Engineer: A glutamate sits at the edge of this site, hydrogen-bonded to the light chain of our starting antibody Fv. It belongs to a DUF6794 domain-containing protein from Methylococcaceae.

Target: MAGAVEMLLSLLSVEEKFEIAVMPKDKLFDLHFGLGLAIRNAFRLNEPGSKLLASCGTSHPDDASWVIISALWRALPTWEP

Starting design: VH: EVQLQQSGAELVKAGASVKLSCPASGLTFIIDIAHWVKQRPEQGLEWIGRILLVLGLIKFDPKFQGKATITADTSSNTAYLQLSSLTSEDTAVYYCARRYSPNLEYWGQGTTLTVSS VL: DIQMTQSSSSFSVSLGDRVTITCKATEDVLNNVAWYQQKPGSAPRLLISGASTLATGVPSRFSGSGSGKDYTLSITSLQTEDVATYYCQQTLISPYTFGGGTKLEIK

Predicted complex (target, then binder):
């Protein structure tokens, strides 16, 4: 799971990371069909025996992509104005 | 391989609006960032704005506030640029670029917009 | 806003030359610089990202360097297909401004 989050972080600029970090938490749930689907496909979470799926603590790819999105959001820098 | 097939050339009257499209076909990526770039005849490149397609996060140059609107439709993998209240200064080629990683970026062929009085 | 200045608008060059194109930012851009090649009638093509990282599929005769406010694009052993206009862009913070461009022309 941490490796997937590190890969996602490597694809984003500093400004893009900040934009995600300040998103309201309820907006993160809306990402299921967009970013969540892209994560499930790119990391092959629907394939049998996925170690990433197991490391997310679930057997369901939809739940795993949400765990990864949530972990990404929490891993982003928090800084005070 | 990714293909960006921007919408075709437009001839529109001053005062009207136009919506340019940038559909992508081929491979899909977790991160997909659509940038819009203006180039007036025999001039340099001017950054308009961008959208992170699956996140819906938009930034644009304040110079285009009230002129440009950037949107996307993730189900069709298409980014859009809408330009309003067209003037002759909007006559240009409009490029779409899709960035998938820091060193992987594809450009469309450009859409030529001609604004007539 | 950060401005990017390419001091030379054009160079006259010969095939086989080493060519260096410079770009100066008004602020430190922390190596967030991209370089593009554009041939007449065509879209720009990404050459370099992050000041020095070669984009996918770009020939190794292209290289980028610099830090702070000062960045360069170098072309070793200039080829016919390298005759184009070259733009820098800062990619640190929006608006992601371009330099004015540097056109290479054969002598």
């Amino acid at each position: 799971m941490a490796g997937a989050v590190e890969m996602l972080l490597s694809l984003l600029s500093v400004e893009e990371k900040f934009e995600i970090a300040v998103m309201p938490k309820d907006k993160l749930f809306d990402l299921h069909f967009g970013l969540g689907l892209a994560i499930r496909n790119a990391f092959r979470l629907n394939e049998p025996g996925s170690k990433l799926l197991a490391s997310c603590g679930t057997s369901h790819p939809d739940d795993a992509s949400w765990v990864i999105i949530s972990a990404l959001w929490r891993a982003l820098p928090t800084w005070e104005p | 391989e990714v293909q960006l097939q921007q919408s075709g050339a437009e001839l529109v009257k001053a005062g009207a609006s136009v919506k340019l499209s940038c559909p992508a076909s081929g491979l899909t990526f977790i991160i997909d960032i659509a940038h819009w770039v203006k180039q007036r005849p025999e001039q340099g490149l001017e950054w308009i704005g961008r959208i992170l397609l699956v996140l819906g996060l938009i930034k644009f140059d304040p110079k285009f506030q009230g002129k440009a609107t950037i949107t996307a439709d993730t189900s069709s993998n298409t980014a859009y640029l809408q330009l309003s209240s067209l003037t002759s200064e909007d006559t240009a080629v409009y490029y779409c670029a899709r960035r998938y990683s820091p060193n992987l970026e594809y450009w469309g062929q450009g859409t030529t917009l001609t604004v007539s009085s | 806003d950060i401005q990017m200045t390419q001091s030379s608008s054009s160079f006259s060059v010969s095939l086989g030359d080493r060519v260096t194109i410079t770009c100066k930012a008004t602020e430190d851009v922390l190596n967030n610089v991209a370089w593009y090649q554009q041939k007449p009638g065509s879209a720009p093509r990404l050459l370099i990202s992050g000041a020095s990282t070669l984009a996918t599929g770009v020939p190794s005769r292209f290289s980028g360097s610099g830090s702070g406010k000062d960045y360069t694009l170098s072309i070793t052993s200039l080829q016919t297909e390298d005759v184009a206009t070259y733009y820098c862009q800062q990619t640190l913070i929006s608006p992601y401004t371009f330099g004015g461009g540097t056109k290479l022309e054969i002598k």

Analyst: That is target Glu15. Binder residues carry HC or LC for heavy or light chain, numbered sequentially along each, and unlabelled residues are the target's. All structures and binding effects here are computed, and only experiments could confirm them.

Engineer: The first step is LC Leu92→Phe in CDR-L3, where the leucine only grazes Glu15.

Analyst: It is predicted to be harmful. No reliable binding pose emerges, perhaps because the ring is too bulky there.

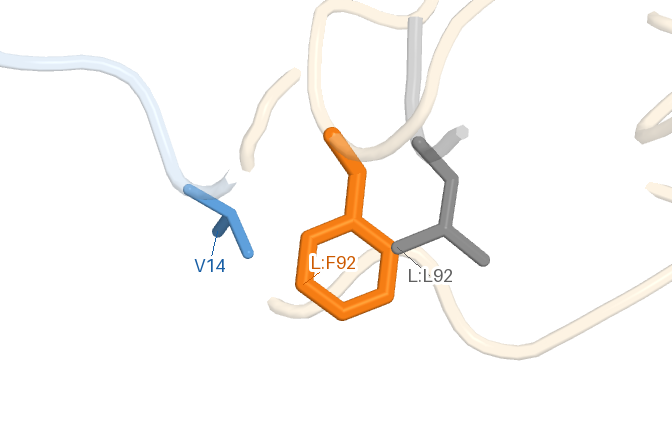
LC Leu92→Phe near Val14, with the old side chain gray, the new one orange and the target blue. Each close-up shows one of several predicted models, with close polar atoms joined by dashes; the description keeps to bonds found in a majority of the models.

Engineer: What about HC Val54→Gly in CDR-H2? The valine rests on Gly34 and Leu35.

Analyst: That is computed to be strongly favorable and becomes the baseline, the design to beat. The glycine forms a backbone-to-backbone hydrogen bond with Leu35, though HC Leu55 loses Leu31. Shedding the side chain probably lets the main chains approach.

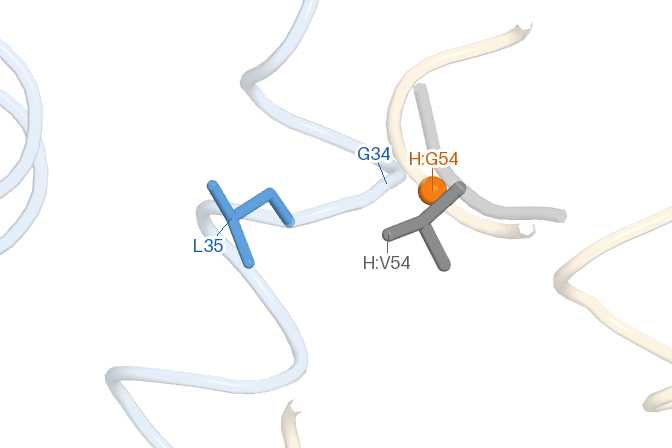
HC Val54→Gly beside Gly34 and Leu35.

Engineer: Next is HC Gly54→Val/HC Arg99→Glu/LC Tyr96→Arg. The glycine bonds to Leu35 and the tyrosine to Glu15, while the arginine, in CDR-H3, bonds to Leu11's backbone and salt-bridges Glu16.

Analyst: Together they are predicted to be very harmful, leaving no dependable pose. A glutamate facing Glu16 may be repelled, but the blame can't be apportioned.

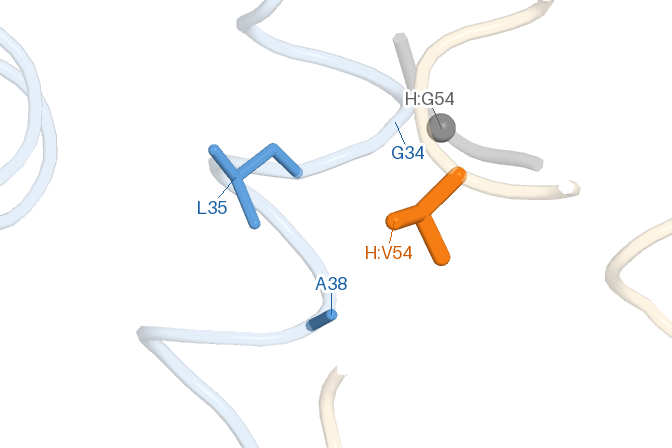
HC Gly54→Val with Gly34, Leu35 and Ala38.

Engineer: LC Ser94 hydrogen-bonds to Glu15 through both backbone and side chain. How does LC Ser94→Lys fare?

Analyst: It is computed to be highly unfavorable, and the pose becomes uncertain. Lysine complements the charge but is probably too long to reproduce serine's close bonds.

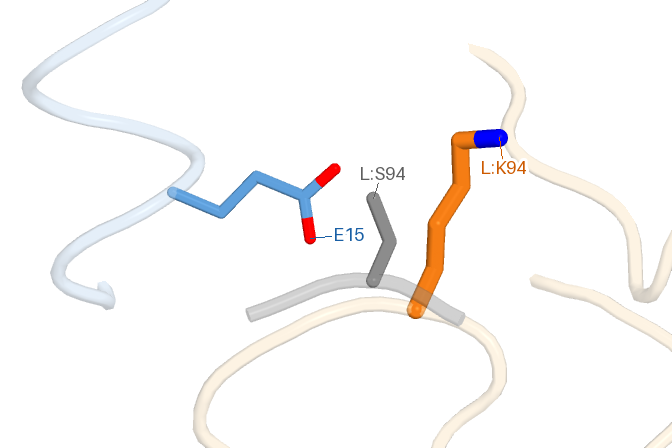
LC Ser94→Lys beside Glu15.

Engineer: And LC Ile93→Tyr next door, where isoleucine scarcely reaches Glu15?

Analyst: That substitution is predicted to be very harmful, with no trustworthy pose. So faint an original contact doesn't explain the loss.

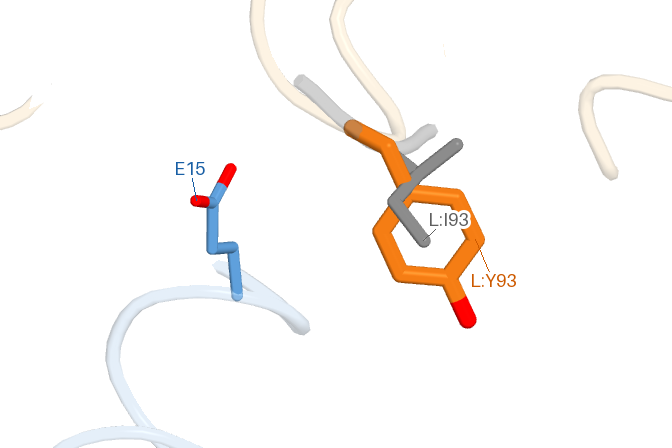
LC Ile93→Tyr near Glu15.

Engineer: Take LC Tyr96→Lys, replacing the tyrosine that hydrogen-bonds to Glu15.

Analyst: The change is computed to be strongly unfavorable. Yet the lysine and HC Arg50 both gain salt bridges to Glu15, and HC Ile30 reaches Leu11. Those gains don't explain the result; possibly the rigid ring supports the interface as a flexible lysine cannot.

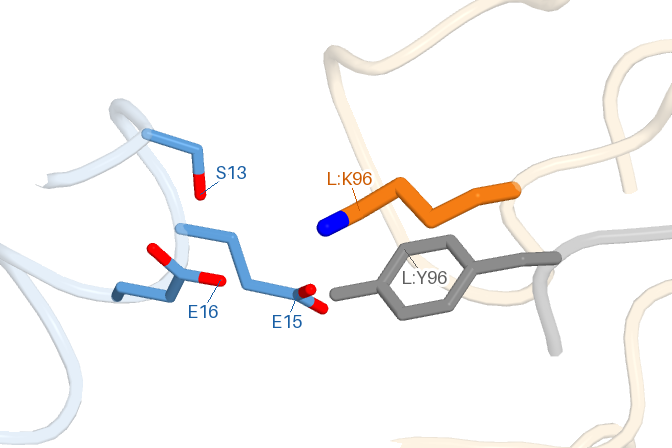
LC Tyr96→Lys with Ser13, Glu15 and Glu16.

Engineer: What does HC Gly54→Leu do at the backbone bond to Leu35?

Analyst: It is predicted to be harmful. Leucine lies against Gly34 and Leu35, HC Ile30 gains Ala38 and Ile39, and HC Leu55 trades Leu35 for Leu31. The backbone bond disappears, and the added packing apparently doesn't repay it.

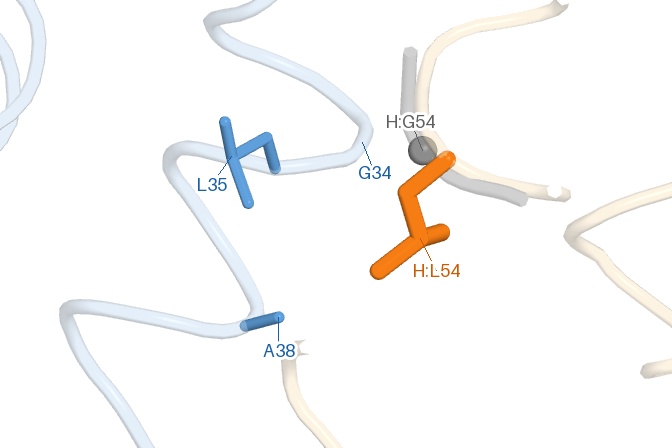
HC Gly54→Leu with Gly34, Leu35 and Ala38.

Engineer: In CDR-H3, HC Ser101 just brushes Leu11. How about HC Ser101→Asp?

Analyst: This is computed to be highly unfavorable, with no settled pose. A carboxylate may be unwelcome near a leucine on an already acidic surface.

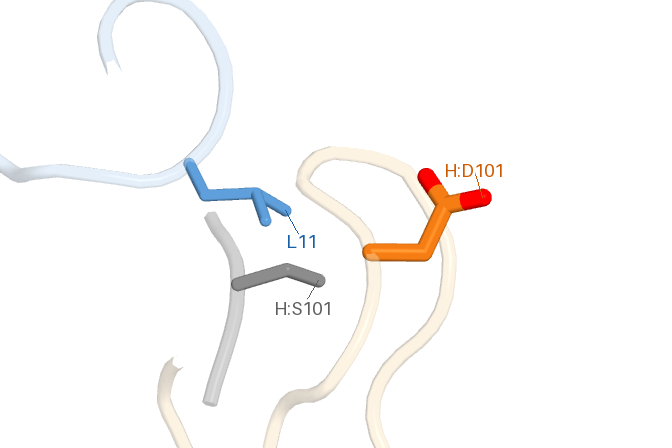
HC Ser101→Asp near Leu11.

Engineer: Consider HC Arg99→Ile/HC Tyr100→Arg/HC Ser101→Gly. The arginine holds Leu11's backbone and Glu16; the others hardly meet Leu11.

Analyst: The combination is predicted to be very harmful and yields no credible pose. Isoleucine cannot make arginine's polar bonds, though the other substitutions could also disturb the loop.

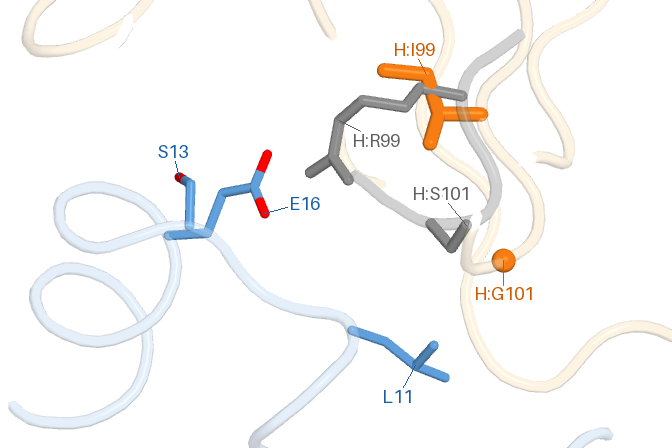
HC Arg99→Ile/HC Ser101→Gly laid onto the earlier design's pose, with Leu11, Ser13 and Glu16.

Engineer: What of HC Ile58→Leu in CDR-H2? The isoleucine has only marginal contact with Glu19.

Analyst: It is computed to be strongly unfavorable, and the pose is in doubt. The contacts offer no explanation for such an effect from an isomer.

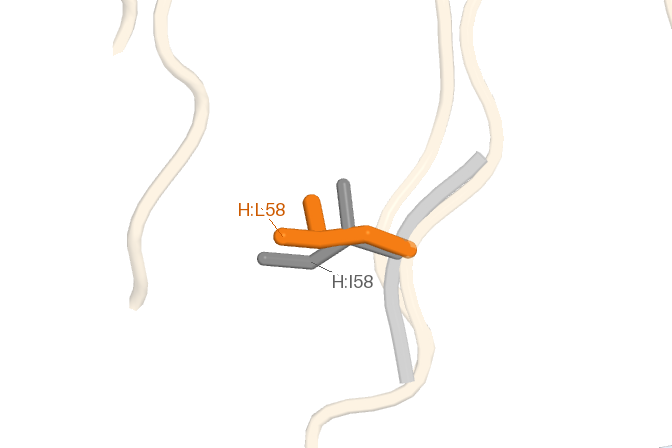
HC Ile58→Leu laid onto the earlier design's pose, with no target residue close enough to draw.

Engineer: HC Ile31 in CDR-H1 nestles against Leu11 and Leu12. What happens with HC Ile31→Phe?

Analyst: The ring is predicted to be very harmful, with no reliable pose. The spot likely suits a hydrophobe but lacks room for this one.

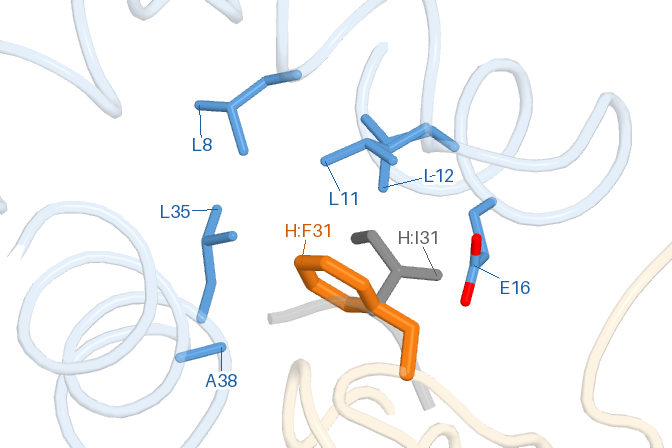
HC Ile31→Phe among Leu8, Leu11, Leu12, Glu16, Leu35 and Ala38.

Engineer: And HC Gly54→Arg, at the glycine bonded to Leu35?

Analyst: That is computed to be highly unfavorable, and no convincing pose forms. A long, charged side chain presumably obstructs the backbone's approach to this nonpolar patch.

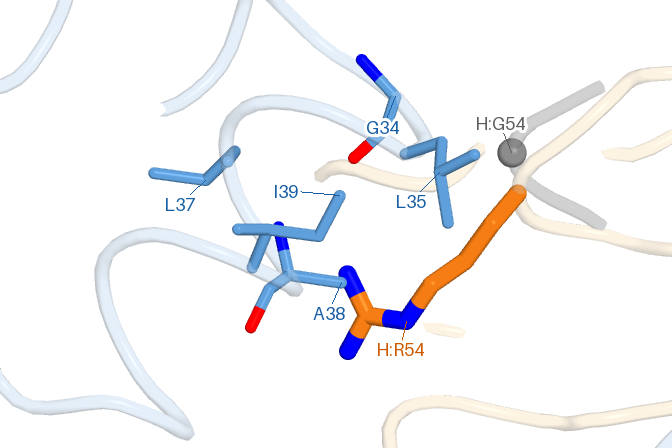
HC Gly54→Arg laid onto the earlier design's pose, with Gly34, Leu35, Leu37, Ala38 and Ile39.

Engineer: Now HC Ile30→Leu/HC Ile33→Val/HC Leu52→Phe. HC Ile30 touches Leu8, Ala42 and Phe43, and the other two lean on Glu16.

Analyst: The set is predicted to be helpful and becomes the baseline. HC Leu30 keeps those partners and adds Met7, Leu11 and Ile39. HC Phe52 spans Leu12 and Glu16, while HC Val33 nearly lets go of Glu16. Elsewhere, HC Leu55 regains Leu31, LC Leu92 meets Val14 and HC Leu57 loses Met23. Broader hydrophobic packing is the likely benefit, but no single substitution can take the credit.

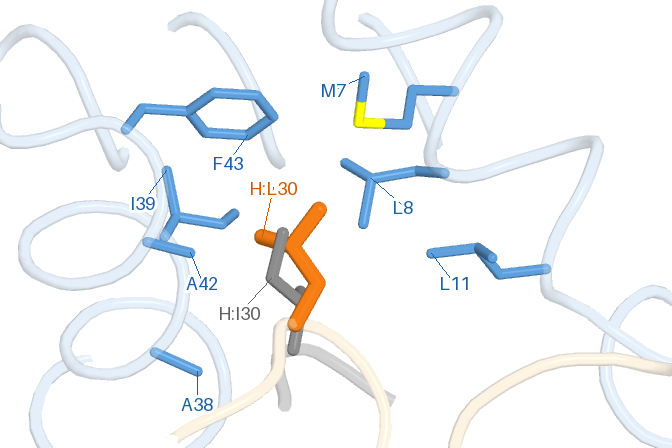
HC Ile30→Leu among Met7, Leu8, Leu11, Ala38, Ile39, Ala42 and Phe43.

Engineer: HC Leu57 lies against Glu19. How does HC Leu57→Val compare?

Analyst: It is computed to be favorable, so the baseline moves again. Valine keeps Glu19, HC Phe52 gains Ile20 and HC Thr28 gains Asn41. HC Leu55 swaps Leu35 for Glu19, which HC Lys59 stops touching. The shorter side chain may let CDR-H2 settle more snugly.

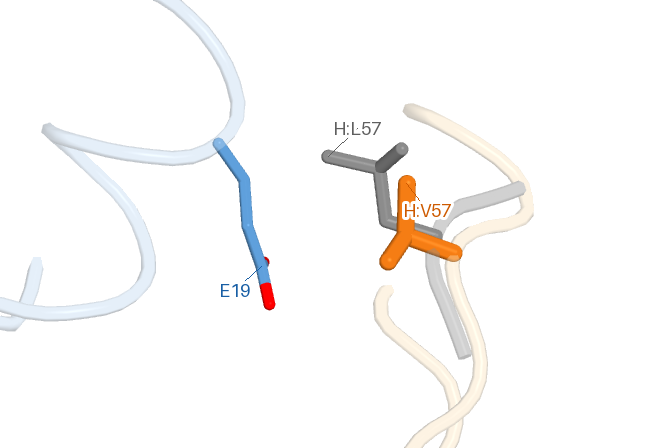
HC Leu57→Val beside Glu19.

Engineer: On that baseline, what about HC Gly54→Ile, where the backbone still bonds to Leu35?

Analyst: Isoleucine is predicted to be harmful. It touches Leu35 without the hydrogen bond. HC Leu30 exchanges Met7 for Ala38, HC Leu55 reaches Met23 and HC Thr28 leaves Asn41. Again, a side chain seems to hold the backbones apart.

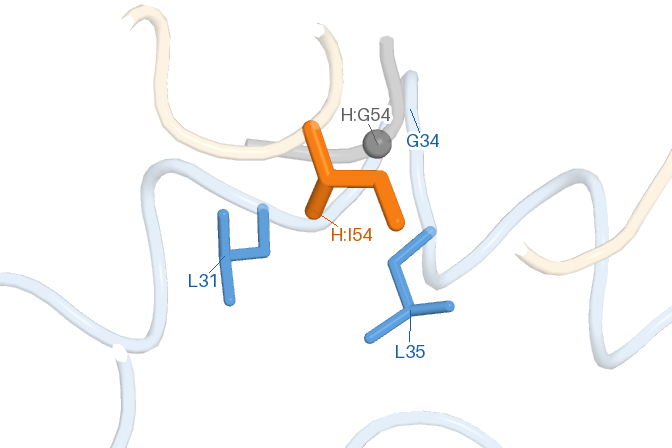
HC Gly54→Ile with Leu31, Gly34 and Leu35.

Engineer: HC Leu30 sits among Met7, Leu8, Leu11, Ile39, Ala42 and Phe43. What does HC Leu30→Ser give?

Analyst: It is computed to be strongly unfavorable. Serine keeps no stable contact, and HC Thr28 loses Asn41. HC Phe29 picks up Ala42, HC Ile31 picks up Leu8 and HC Arg50 salt-bridges Glu15, but these evidently can't make up for vacating a hydrophobic pocket.

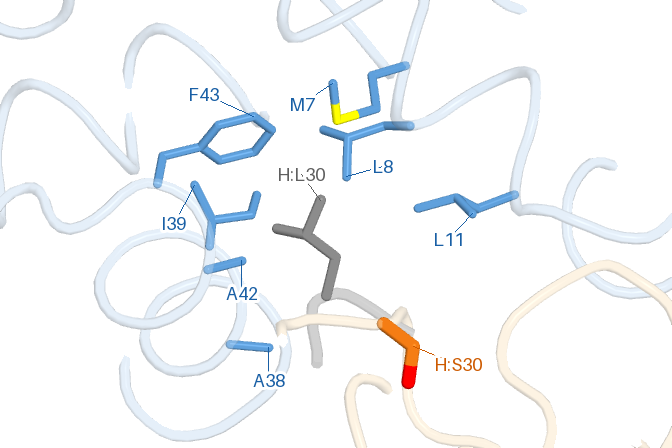
HC Leu30→Ser among Met7, Leu8, Leu11, Ala38, Ile39, Ala42 and Phe43.

Engineer: Take HC Arg50→Leu/HC Arg99→Ser/HC Tyr100→Lys. HC Arg50 salt-bridges Glu19, HC Arg99 holds Glu16 and Leu11's backbone, and the tyrosine skims Leu11.

Analyst: This is predicted to be very harmful, with no dependable pose. Removing both arginines plausibly leaves the glutamates unpaired, although the individual effects aren't separable.

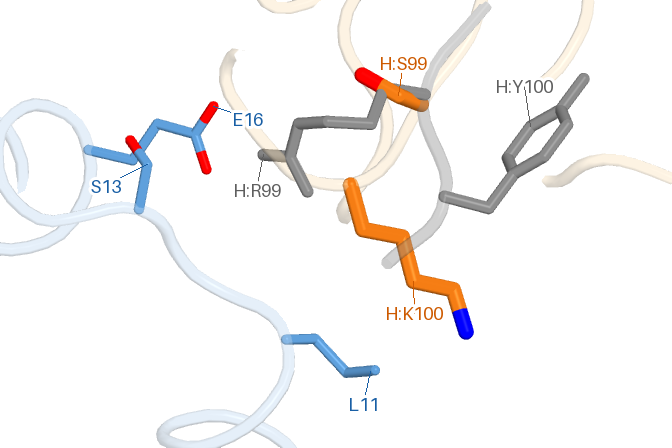
HC Tyr100→Lys/HC Arg99→Ser laid onto the earlier design's pose, with Leu11, Ser13 and Glu16.

Engineer: Which design comes out best overall?

Analyst: The one carrying HC Ile30→Leu/HC Ile33→Val/HC Leu52→Phe/HC Val54→Gly/HC Leu57→Val. It is predicted to be far more favorable than the start, with a confidently modelled interface.

Final design: VH: EVQLQQSGAELVKAGASVKLSCPASGLTFLIDVAHWVKQRPEQGLEWIGRIFLGLGVIKFDPKFQGKATITADTSSNTAYLQLSSLTSEDTAVYYCARRYSPNLEYWGQGTTLTVSS VL: DIQMTQSSSSFSVSLGDRVTITCKATEDVLNNVAWYQQKPGSAPRLLISGASTLATGVPSRFSGSGSGKDYTLSITSLQTEDVATYYCQQTLISPYTFGGGTKLEIK

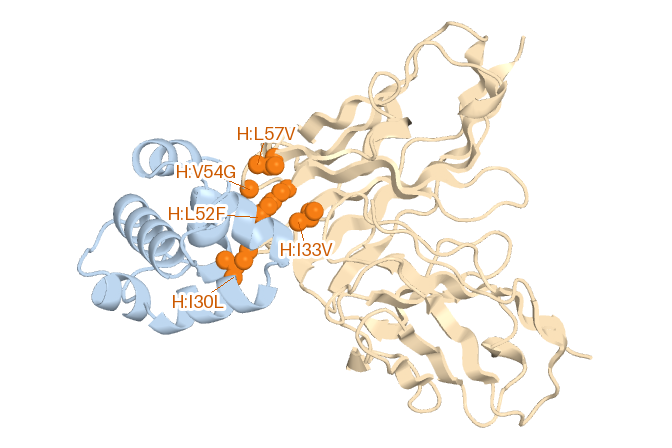
The final complex, with the target pale blue, the binder pale orange and side chains that differ from the start as orange spheres.

Engineer: So what does this target want from a binder?

Analyst: The predictions favor aliphatic side chains on its hydrophobic patch: HC Leu30 between the helices bearing Leu8 and Ile39, and HC Ile31 against Leu11 and Leu12. In CDR-H2, they favor glycine at HC 54 for the backbone bond to Leu35 and a compact valine at HC 57, with HC Phe52 and HC Leu55 covering Ile20.

In the best model, HC Arg50 pairs with Glu19, HC Arg99 with Glu16 and HC Lys59 with Glu15, though the arginines are only ever replaced alongside other residues. Glu15 also takes hydrogen bonds from LC Ser94 and LC Tyr96, and the predictions favor both over lysine.

They argue against side chains at HC 54, serine at HC 30, aspartate at HC 101, and aromatic rings at HC 31, LC 92 or LC 93. Even positions that scarcely meet the target, such as HC Ile58, are not safe to change freely.